# Substitutions in a nanobody against a Sphingobium DUF4214 protein

The target was a DUF4214 domain-containing protein from Sphingobium, possibly a single domain of it.

Target sequence: MMTTETIVTELYLAFFGRVPDAGGLAYYSEQLKITGSIEQIVQSFLHSEEFRGRYLPVSELGPDHD

Starting nanobody, numbered sequentially: QVQLQESGGGLVQPGGSLRLSCAASGFTVSNYVMGWFRQAPGKEREFVAASSSSGNVTNYADSVKGRFTISTDNAKNTVYLQMNSLNSGDTAVYYCAAMEDPASPWDEAKSYNYWGQGTQVTVSS

Computed backbone of the complex, before any changes:
């Protein structure tokens, strides 16, 4: 059985390529306990600056050719 | 417009206490992680404490753990830092900050989107 903390850690690894810091782990573990919703966490991560910066490298955000 | 305004700084003797306040306007603190950082002259800004809006999740720098307490009053849109057992190493300008995305590392200044102007705390005998 996966704990809320394990689920949150796996989401961090999948979206950010890192484990959560203590604050993020506790925050999203509590959110998951309250809402029961992994999807709400996924939506939060998809819209984060860290996720968009990780998967939108400068070469892909660079100027289009003239 | 988002603003953070710190108050409560001042001169205090070693072993003394102070309570800093940070009043927010232009947003609701209940939607943010609120944090305190400090910067002494010639040093980099360092993390002090952070709290979720519910107060259920807090994080402290090792150097202040057990001496400082962060708290929030959502009705007043204000975050506090209670500082006890102050010593000369606590002398710094203290900054309030707000982070939009709780997924970001809470102890890194770059995670924080909004900053106050700072309040000076001086611990001297």
């Amino acid at each position: 059985m996966m704990t809320t903390e394990t689920i949150v850690t796996e989401l961090y690894l999948a979206f950010f390529g890192r484990v959560p810091d203590a604050g993020g782990l506790a925050y999203y573990s509590e959110q998951l306990k309250i809402t029961g919703s992994i999807e709400q966490i996924v939506q939060s991560f998809l819209h984060s600056e860290e996720f968009r910066g990780r998967y939108l490298p400068v070469s892909e955000l660079g100027p289009d050719h003239d | 417009q988002v603003q953070l305004q710190e108050s409560g700084g001042g001169l205090v003797q070693p072993g003394g206490s102070l309570r800093l306040s940070c009043a927010a306007s232009g947003f609701t603190v209940s939607n943010y992680v609120m944090g305190w950082f400090r910067q002494a002259p010639g040093k980099e800004r360092e993390f002090v404490a952070a709290s979720s809006s519910s107060g259920n999740v807090t994080n402290y720098a090792d150097s202040v753990k057990g001496r400082f307490t962060i708290s929030t009053d959502n009705a007043k849109n204000t975050v506090y830092l209670q500082m006890n057992s102050l010593n000369s190493g606590d002398t710094a300008v203290y900054y309030c900050a707000a982070m939009e995305d709780p997924a970001s590392p809470w102890d890194e200044a770059k995670s924080y989107n909004y900053w106050g102007q700072g309040t000076q705390v001086t611990v001297s005998s």

All structures and binding outcomes here were computed predictions, not measurements.

## Trial 1

Histidine in place of Asp101 and serine in place of Trp106, both in the binder's CDR3 — predicted call: far worse than the starting design, which remained the reference. Asp101 had only grazed the target, whereas Trp106 had packed against target Gly23 and Tyr27 and made a backbone hydrogen bond to Asp21. The variant could not be placed reliably. Losing the large ring was a plausible cause, though it was not tested alone.

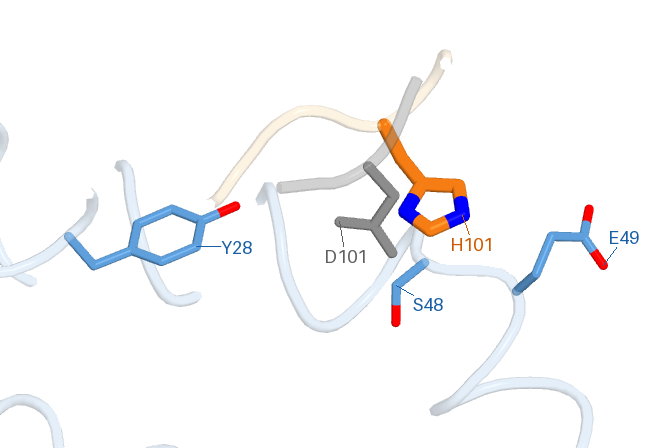
Histidine in place of Asp101, overlaid on the earlier pose near target Tyr28, Ser48 and Glu49, with the old side chain gray, the new orange and the target blue. These views use one predicted model apiece and draw its polar contacts as dashes; a bond that most other predictions lack is treated as absent in the text.

## Trial 2

With tyrosine in place of Asp101 and phenylalanine in place of Ala103, the binder was predicted to be far inferior. Ala103 of CDR3 had nestled against target Phe16, Tyr28 and Phe45, its backbone hydrogen-bonded to Tyr12 and Arg18. No dependable pose emerged, perhaps because the added rings crowded this aromatic pocket.

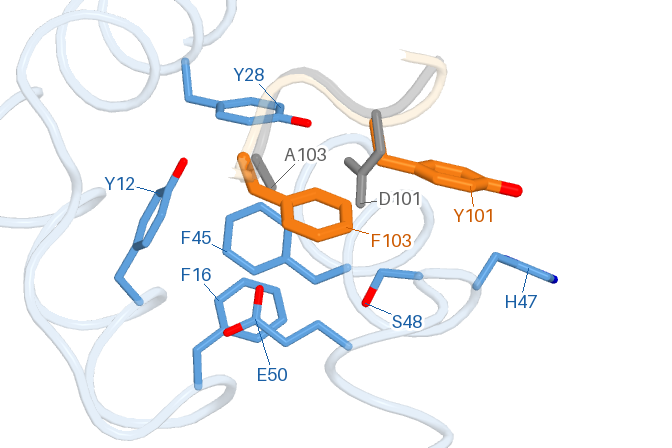
Tyrosine in place of Asp101 and phenylalanine in place of Ala103, near target Phe16, Tyr28 and Phe45.

## Trial 3

If serine went in place of Val57 in CDR2, the reference was predicted to remain the better binder. Serine kept valine's packing on target Ala26 and Tyr27 and added a hydrogen bond to the Tyr27 backbone. That bond apparently did not make up for the lost nonpolar surface.

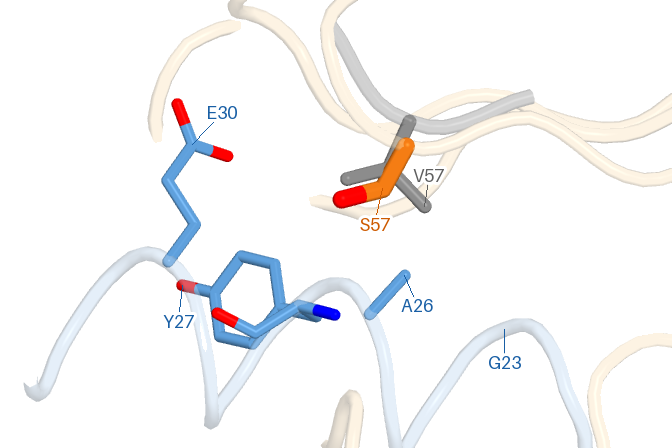
Serine in place of Val57, near target Ala26 and Tyr27.

## Trial 4

It was threonine in place of Asn59 that was evaluated, and predicted binding was tighter, making this the new reference. The CDR2 asparagine had made no lasting contact, and threonine only brushed target Ala22. So faint a contact did not explain the gain.

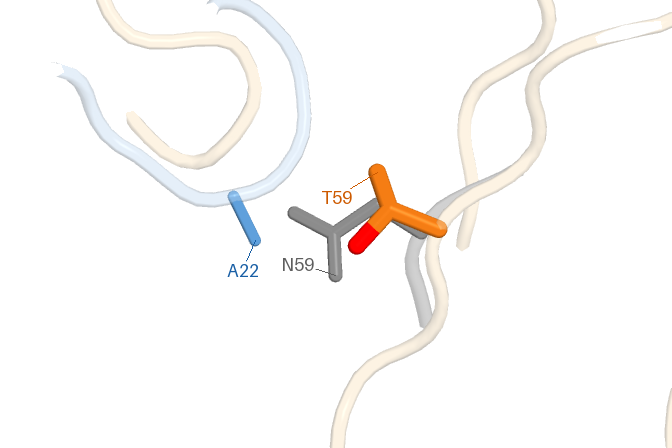
Threonine in place of Asn59, near target Ala22.

## Trial 5

Methionine in place of both Thr59 and Pro102 — predicted call: far worse. Met59 merely skimmed target Asp21, Ala22 and Gly23. In CDR3, Pro102 had packed on target Tyr27 and Tyr28, but Met102 retained only Tyr27. Although binder Asp101 and Ala103 gained contacts, giving up proline's rigid ring may have cost more.

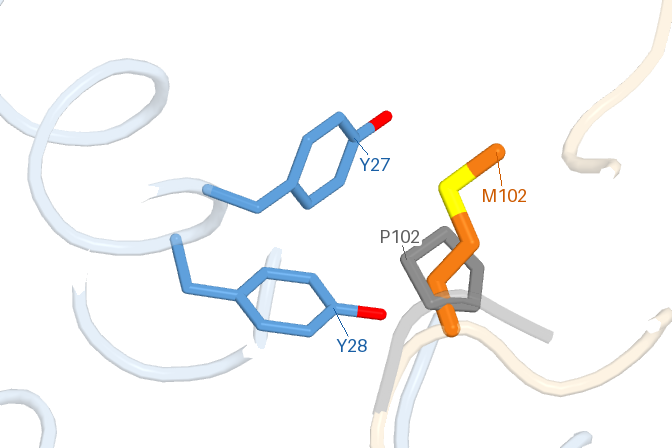
Methionine in place of Pro102, near target Tyr27 and Tyr28.

## Trial 6

With tryptophan in place of Val57, the model predicted a far inferior binder. Tryptophan kept target Ala26 but lost Tyr27, and binder Glu100 now lay near the similarly charged target Glu49. Taken with the serine result, this suggested that position 57 needed a compact nonpolar side chain.

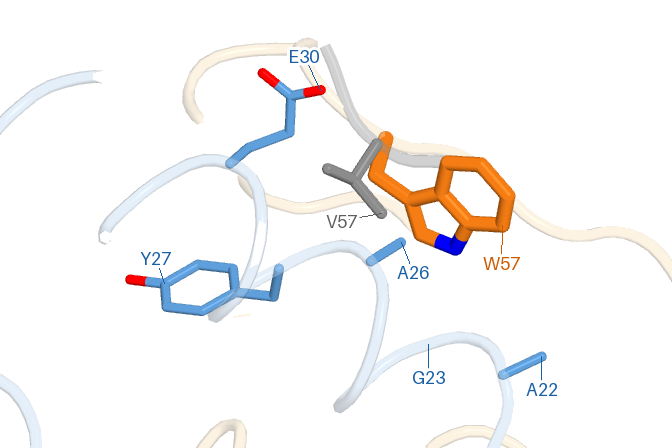
Tryptophan in place of Val57, near target Ala26 and Tyr27.

## Trial 7

If threonine went in place of Ala103 and asparagine in place of Asp107, the reference was predicted to be outperformed, and both were carried forward. Thr103 kept alanine's contacts, added packing on target Tyr12 and Ser48, and hydrogen-bonded to Tyr28. Asp107, also in CDR3, had faced the negative charge of target Asp21; neutral Asn107 packed on it and made a backbone hydrogen bond. Binder Asp101 gained a hydrogen bond to the target Glu49 backbone, while Pro102 lost target Tyr28. Better pocket filling and relieved repulsion could both have contributed.

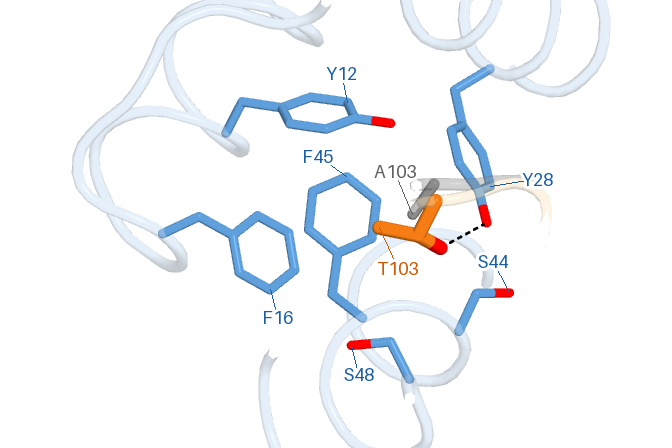
Threonine in place of Ala103, near target Tyr12, Phe16, Tyr28 and Phe45.

## Trial 8

This trial evaluated glycine in place of Thr59, and the result was a far looser predicted binder. In the current reference, Thr59 packed on target Gly23, whereas glycine held no stable contact. The lost packing, and possibly a more flexible backbone, could account for the drop.

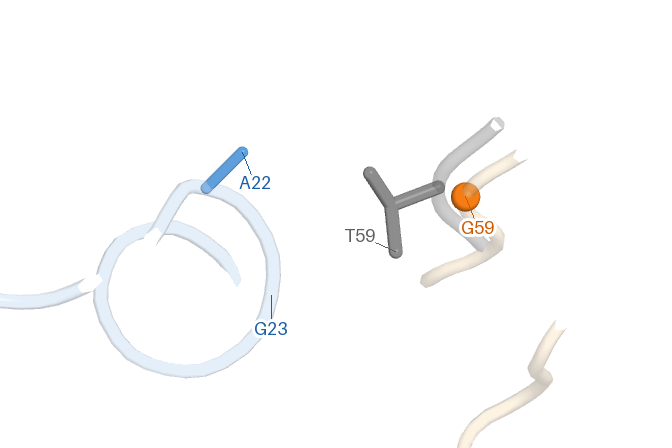
Glycine in place of Thr59, near target Ala22 and Gly23.

## Trial 9

Asparagine in place of both Glu100 and Asp101 — predicted call: far worse. Asn100 removed a CDR3 charge that opposed target Glu49 but formed no lasting contact. Asn101 stayed on target Ser48 yet lost the hydrogen bond to the Glu49 backbone. Binder Thr103 and Asn107 also shed contacts, so disturbance along the loop seemed to outweigh any electrostatic relief.

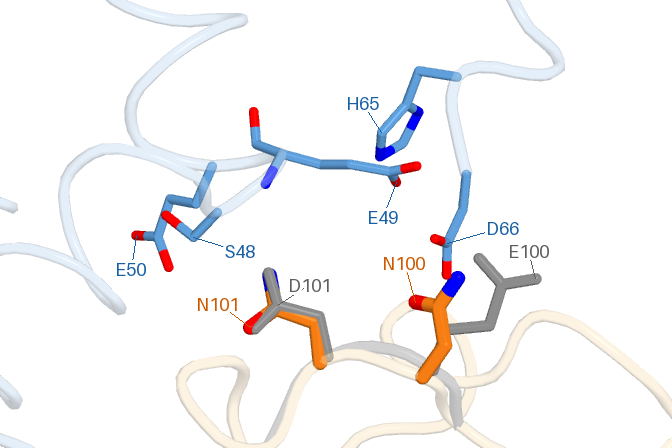
Asparagine in place of Glu100 and Asp101, near target Ser48, Glu49 and Glu50.

## Trial 10

With asparagine in place of Thr59 and histidine in place of Asn113, the binder was predicted to be inferior. His113 of CDR3 packed on and hydrogen-bonded to target Glu49, where asparagine had made no persistent contact. However, position 59 traded its packing on target Gly23 for glancing contacts, and binder Asn107 stopped packing on target Asp21. The reversion fitted the earlier preference for threonine, leaving histidine's own effect unresolved.

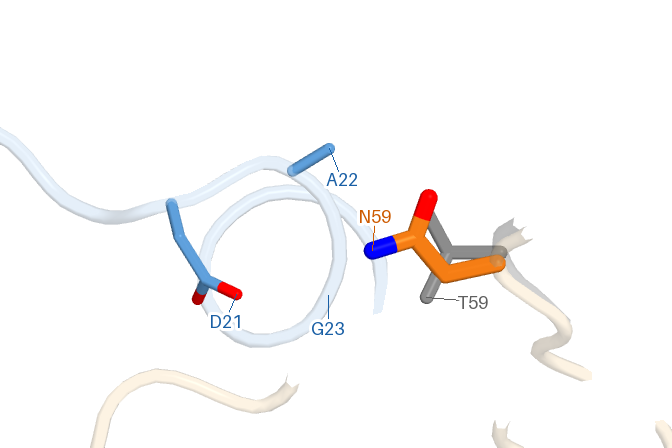
Asparagine in place of Thr59, near target Asp21, Ala22 and Gly23.

## Trial 11

If leucine went in place of Thr59 and valine in place of Pro102, the reference was predicted to remain much the better binder. The original residues had rested on target Gly23 and Tyr27, respectively. The variant had no trustworthy pose, so keeping position 102 small and nonpolar was not enough in this pairing.

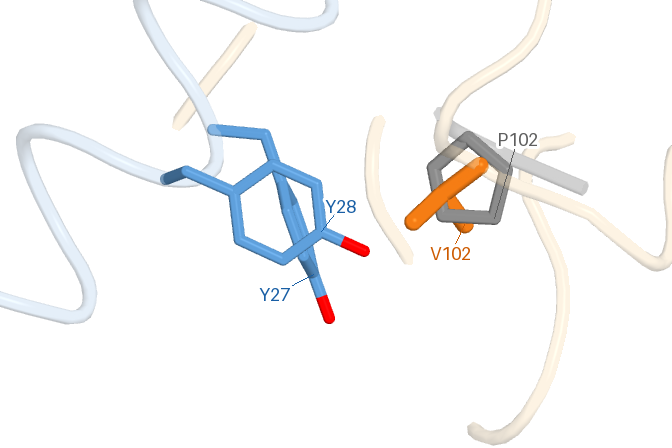
Valine in place of Pro102, near target Tyr27 and Tyr28.

## Trial 12

Under evaluation were tryptophan in place of Thr103 and tyrosine in place of Pro105, and predicted binding was far looser. Trp103 kept the backbone hydrogen bonds and reached target Glu50, but lost the Tyr12 packing and the hydrogen bond to Tyr28. Tyr105 packed on target Arg18 and Asp21, as proline had. Binder Asp101 and Asn107 lost contacts too, suggesting that the bulkier CDR3 sat less well.

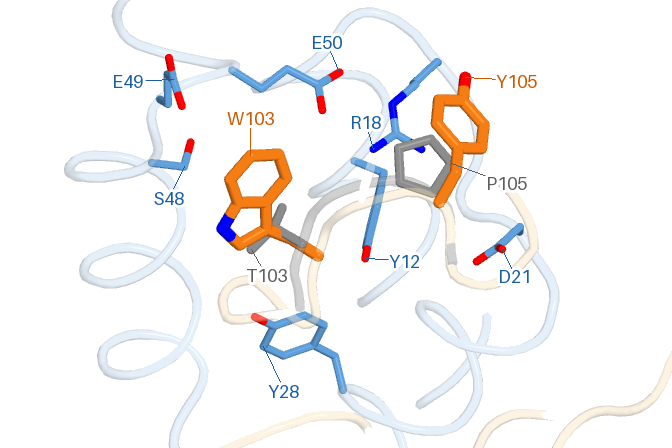
Tryptophan in place of Thr103 and tyrosine in place of Pro105, near target Tyr12, Arg18, Asp21 and Tyr28.

## Trial 13

Arginine in place of Thr59 and phenylalanine in place of Pro102 — predicted call: far worse. Both put large side chains where compact ones had met target Gly23 and Tyr27. Crowding was plausible, but the pose was too uncertain to show it.

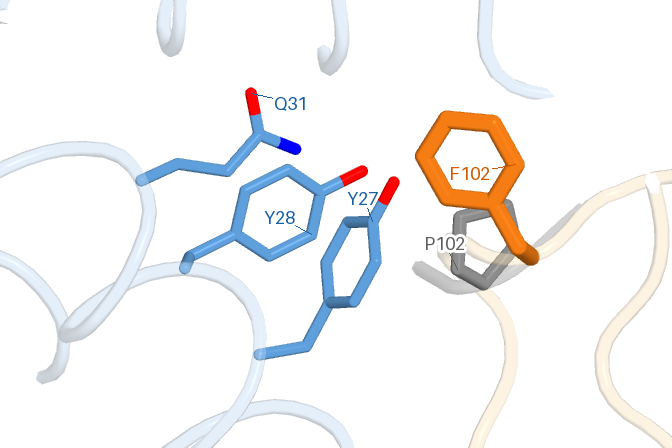
Phenylalanine in place of Pro102, overlaid on the earlier pose near target Tyr27, Tyr28 and Gln31.

## Trial 14

With tyrosine in place of Thr59 and leucine in place of Pro102, a far inferior binder was predicted. No reliable pose showed whether the contacts with target Gly23 and Tyr27 survived. As with the other pairs at these positions, neither substitution could be blamed alone.

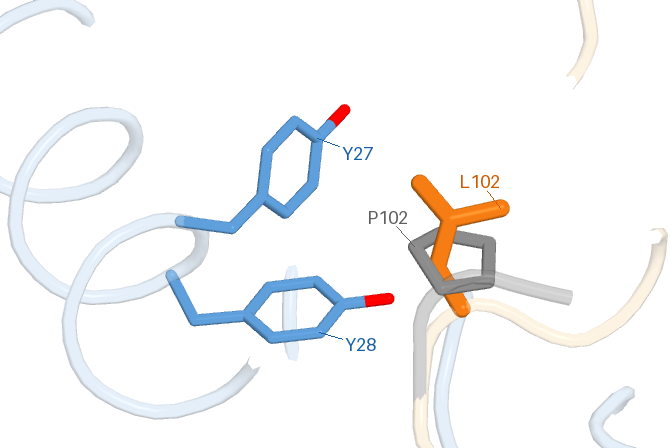
Leucine in place of Pro102, near target Tyr27 and Tyr28.

## Trial 15

If isoleucine went in place of Pro102 and valine in place of Pro105, the reference was expected to bind far better. Ile102 still packed on target Tyr27, while Val105 kept Asp21 but lost Arg18. Binder Asp101 gained a hydrogen bond to the target Glu50 backbone, but Thr103 lost its packing on target Tyr12 and its bond to Tyr28. The prolines may have braced the loop that held Thr103 in its pocket.

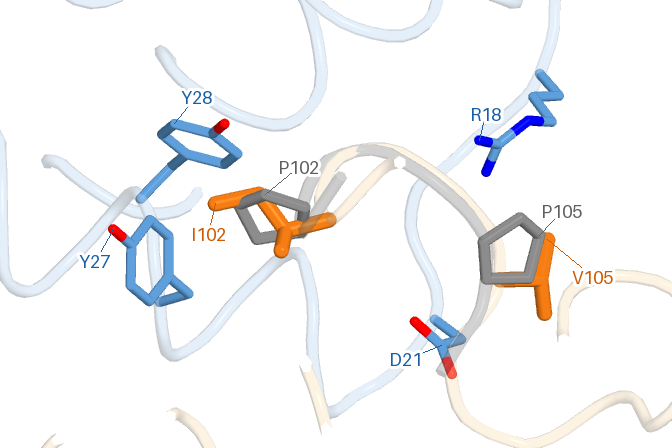
Isoleucine in place of Pro102 and valine in place of Pro105, near target Arg18, Asp21, Tyr27 and Tyr28.

## Trial 16

It was leucine in place of Ser52 and arginine in place of Glu100 that were evaluated, and predicted binding was tighter, so the pair entered the reference. Leu52 in CDR2 packed on target Tyr27, as serine had, but offered more nonpolar surface. Arg100 turned repulsion from target Glu49 into a salt bridge. The charge reversal was the more visible change, although neither was isolated.

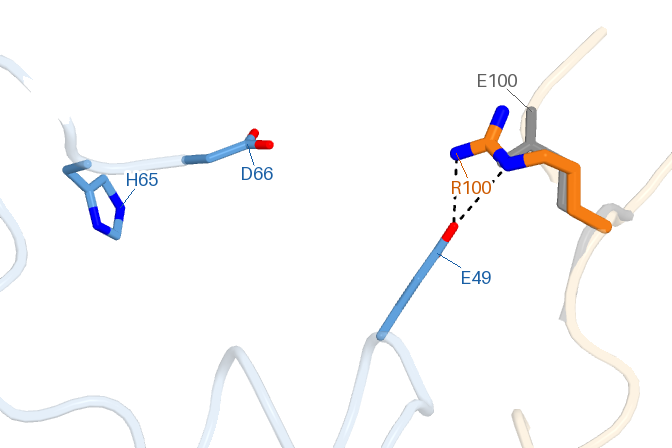
Arginine in place of Glu100, near target Glu49, His65 and Asp66.

## Trial 17

Serine in place of Thr103 and isoleucine in place of Ser104 — predicted call: far worse. Ser103 kept the backbone hydrogen bonds but lost packing on target Tyr12 and Ser48 and the bond to Tyr28, perhaps for want of threonine's methyl group. Ile104 packed on target Glu50, which Ser104 had only grazed. Binder Pro102 and Trp106 gained packing, but Arg100 lost its salt bridge to target Glu49, and Asp101 its hydrogen bond to that residue's backbone.

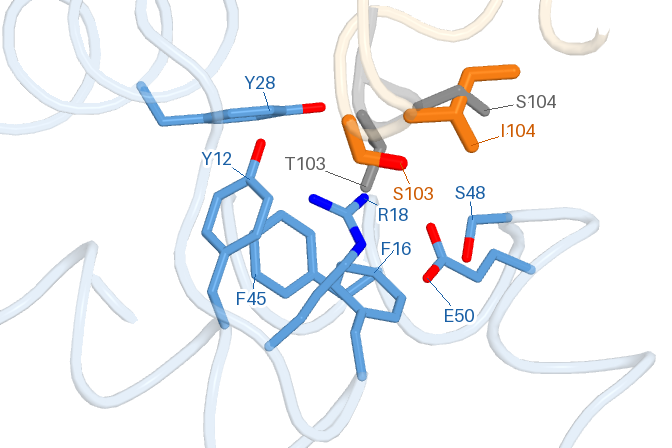
Serine in place of Thr103 and isoleucine in place of Ser104, near target Tyr12, Tyr28 and Glu50.

## The final design and what the target favored

The best design came from trial 16 and carried Leu52, Thr59, Arg100, Thr103 and Asn107. It had a confidently modelled interface and was predicted to bind far better than the starting nanobody.

Final sequence: QVQLQESGGGLVQPGGSLRLSCAASGFTVSNYVMGWFRQAPGKEREFVAASLSSGNVTTYADSVKGRFTISTDNAKNTVYLQMNSLNSGDTAVYYCAAMRDPTSPWNEAKSYNYWGQGTQVTVSS

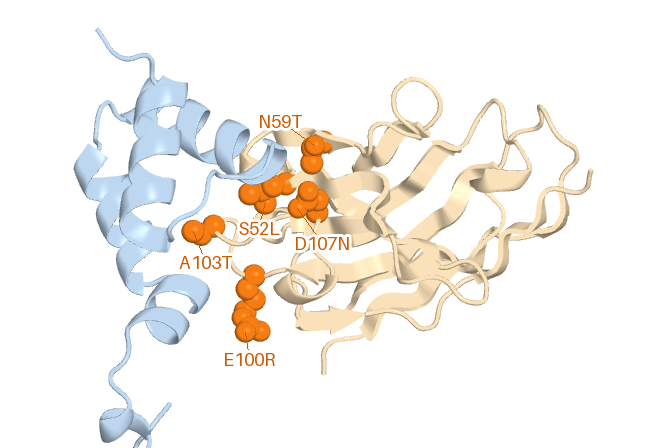
The final complex, with the target pale blue, the binder pale orange and the substituted side chains as orange spheres.

The predictions favored an interface carried by CDR3, with a small, branched, hydroxyl-bearing threonine at binder position 103 among target Tyr12, Phe16, Tyr28 and Phase-matched Phe45. Around it they favored keeping binder Pro102, Pro105 and the aromatic Trp106, along with Asp101 despite its charge near target Glu49. The target's acidic residues suited a positive partner at binder position 100, facing Glu49, and a neutral amide at 107, facing Asp21. All these preferences rested on paired substitutions.

In CDR2, the predictions favored nonpolar Leu52 and compact Val57 against target Tyr27. Threonine was the preferred residue at binder position 59, although it made no firm contact in the final model.

The changes to avoid were serine or tryptophan at binder position 57, glycine at 59 and, on the evidence of pairs, aromatic bulk at 103 or replacement of either proline. An added contact did not help when the existing CDR3 contacts loosened around it.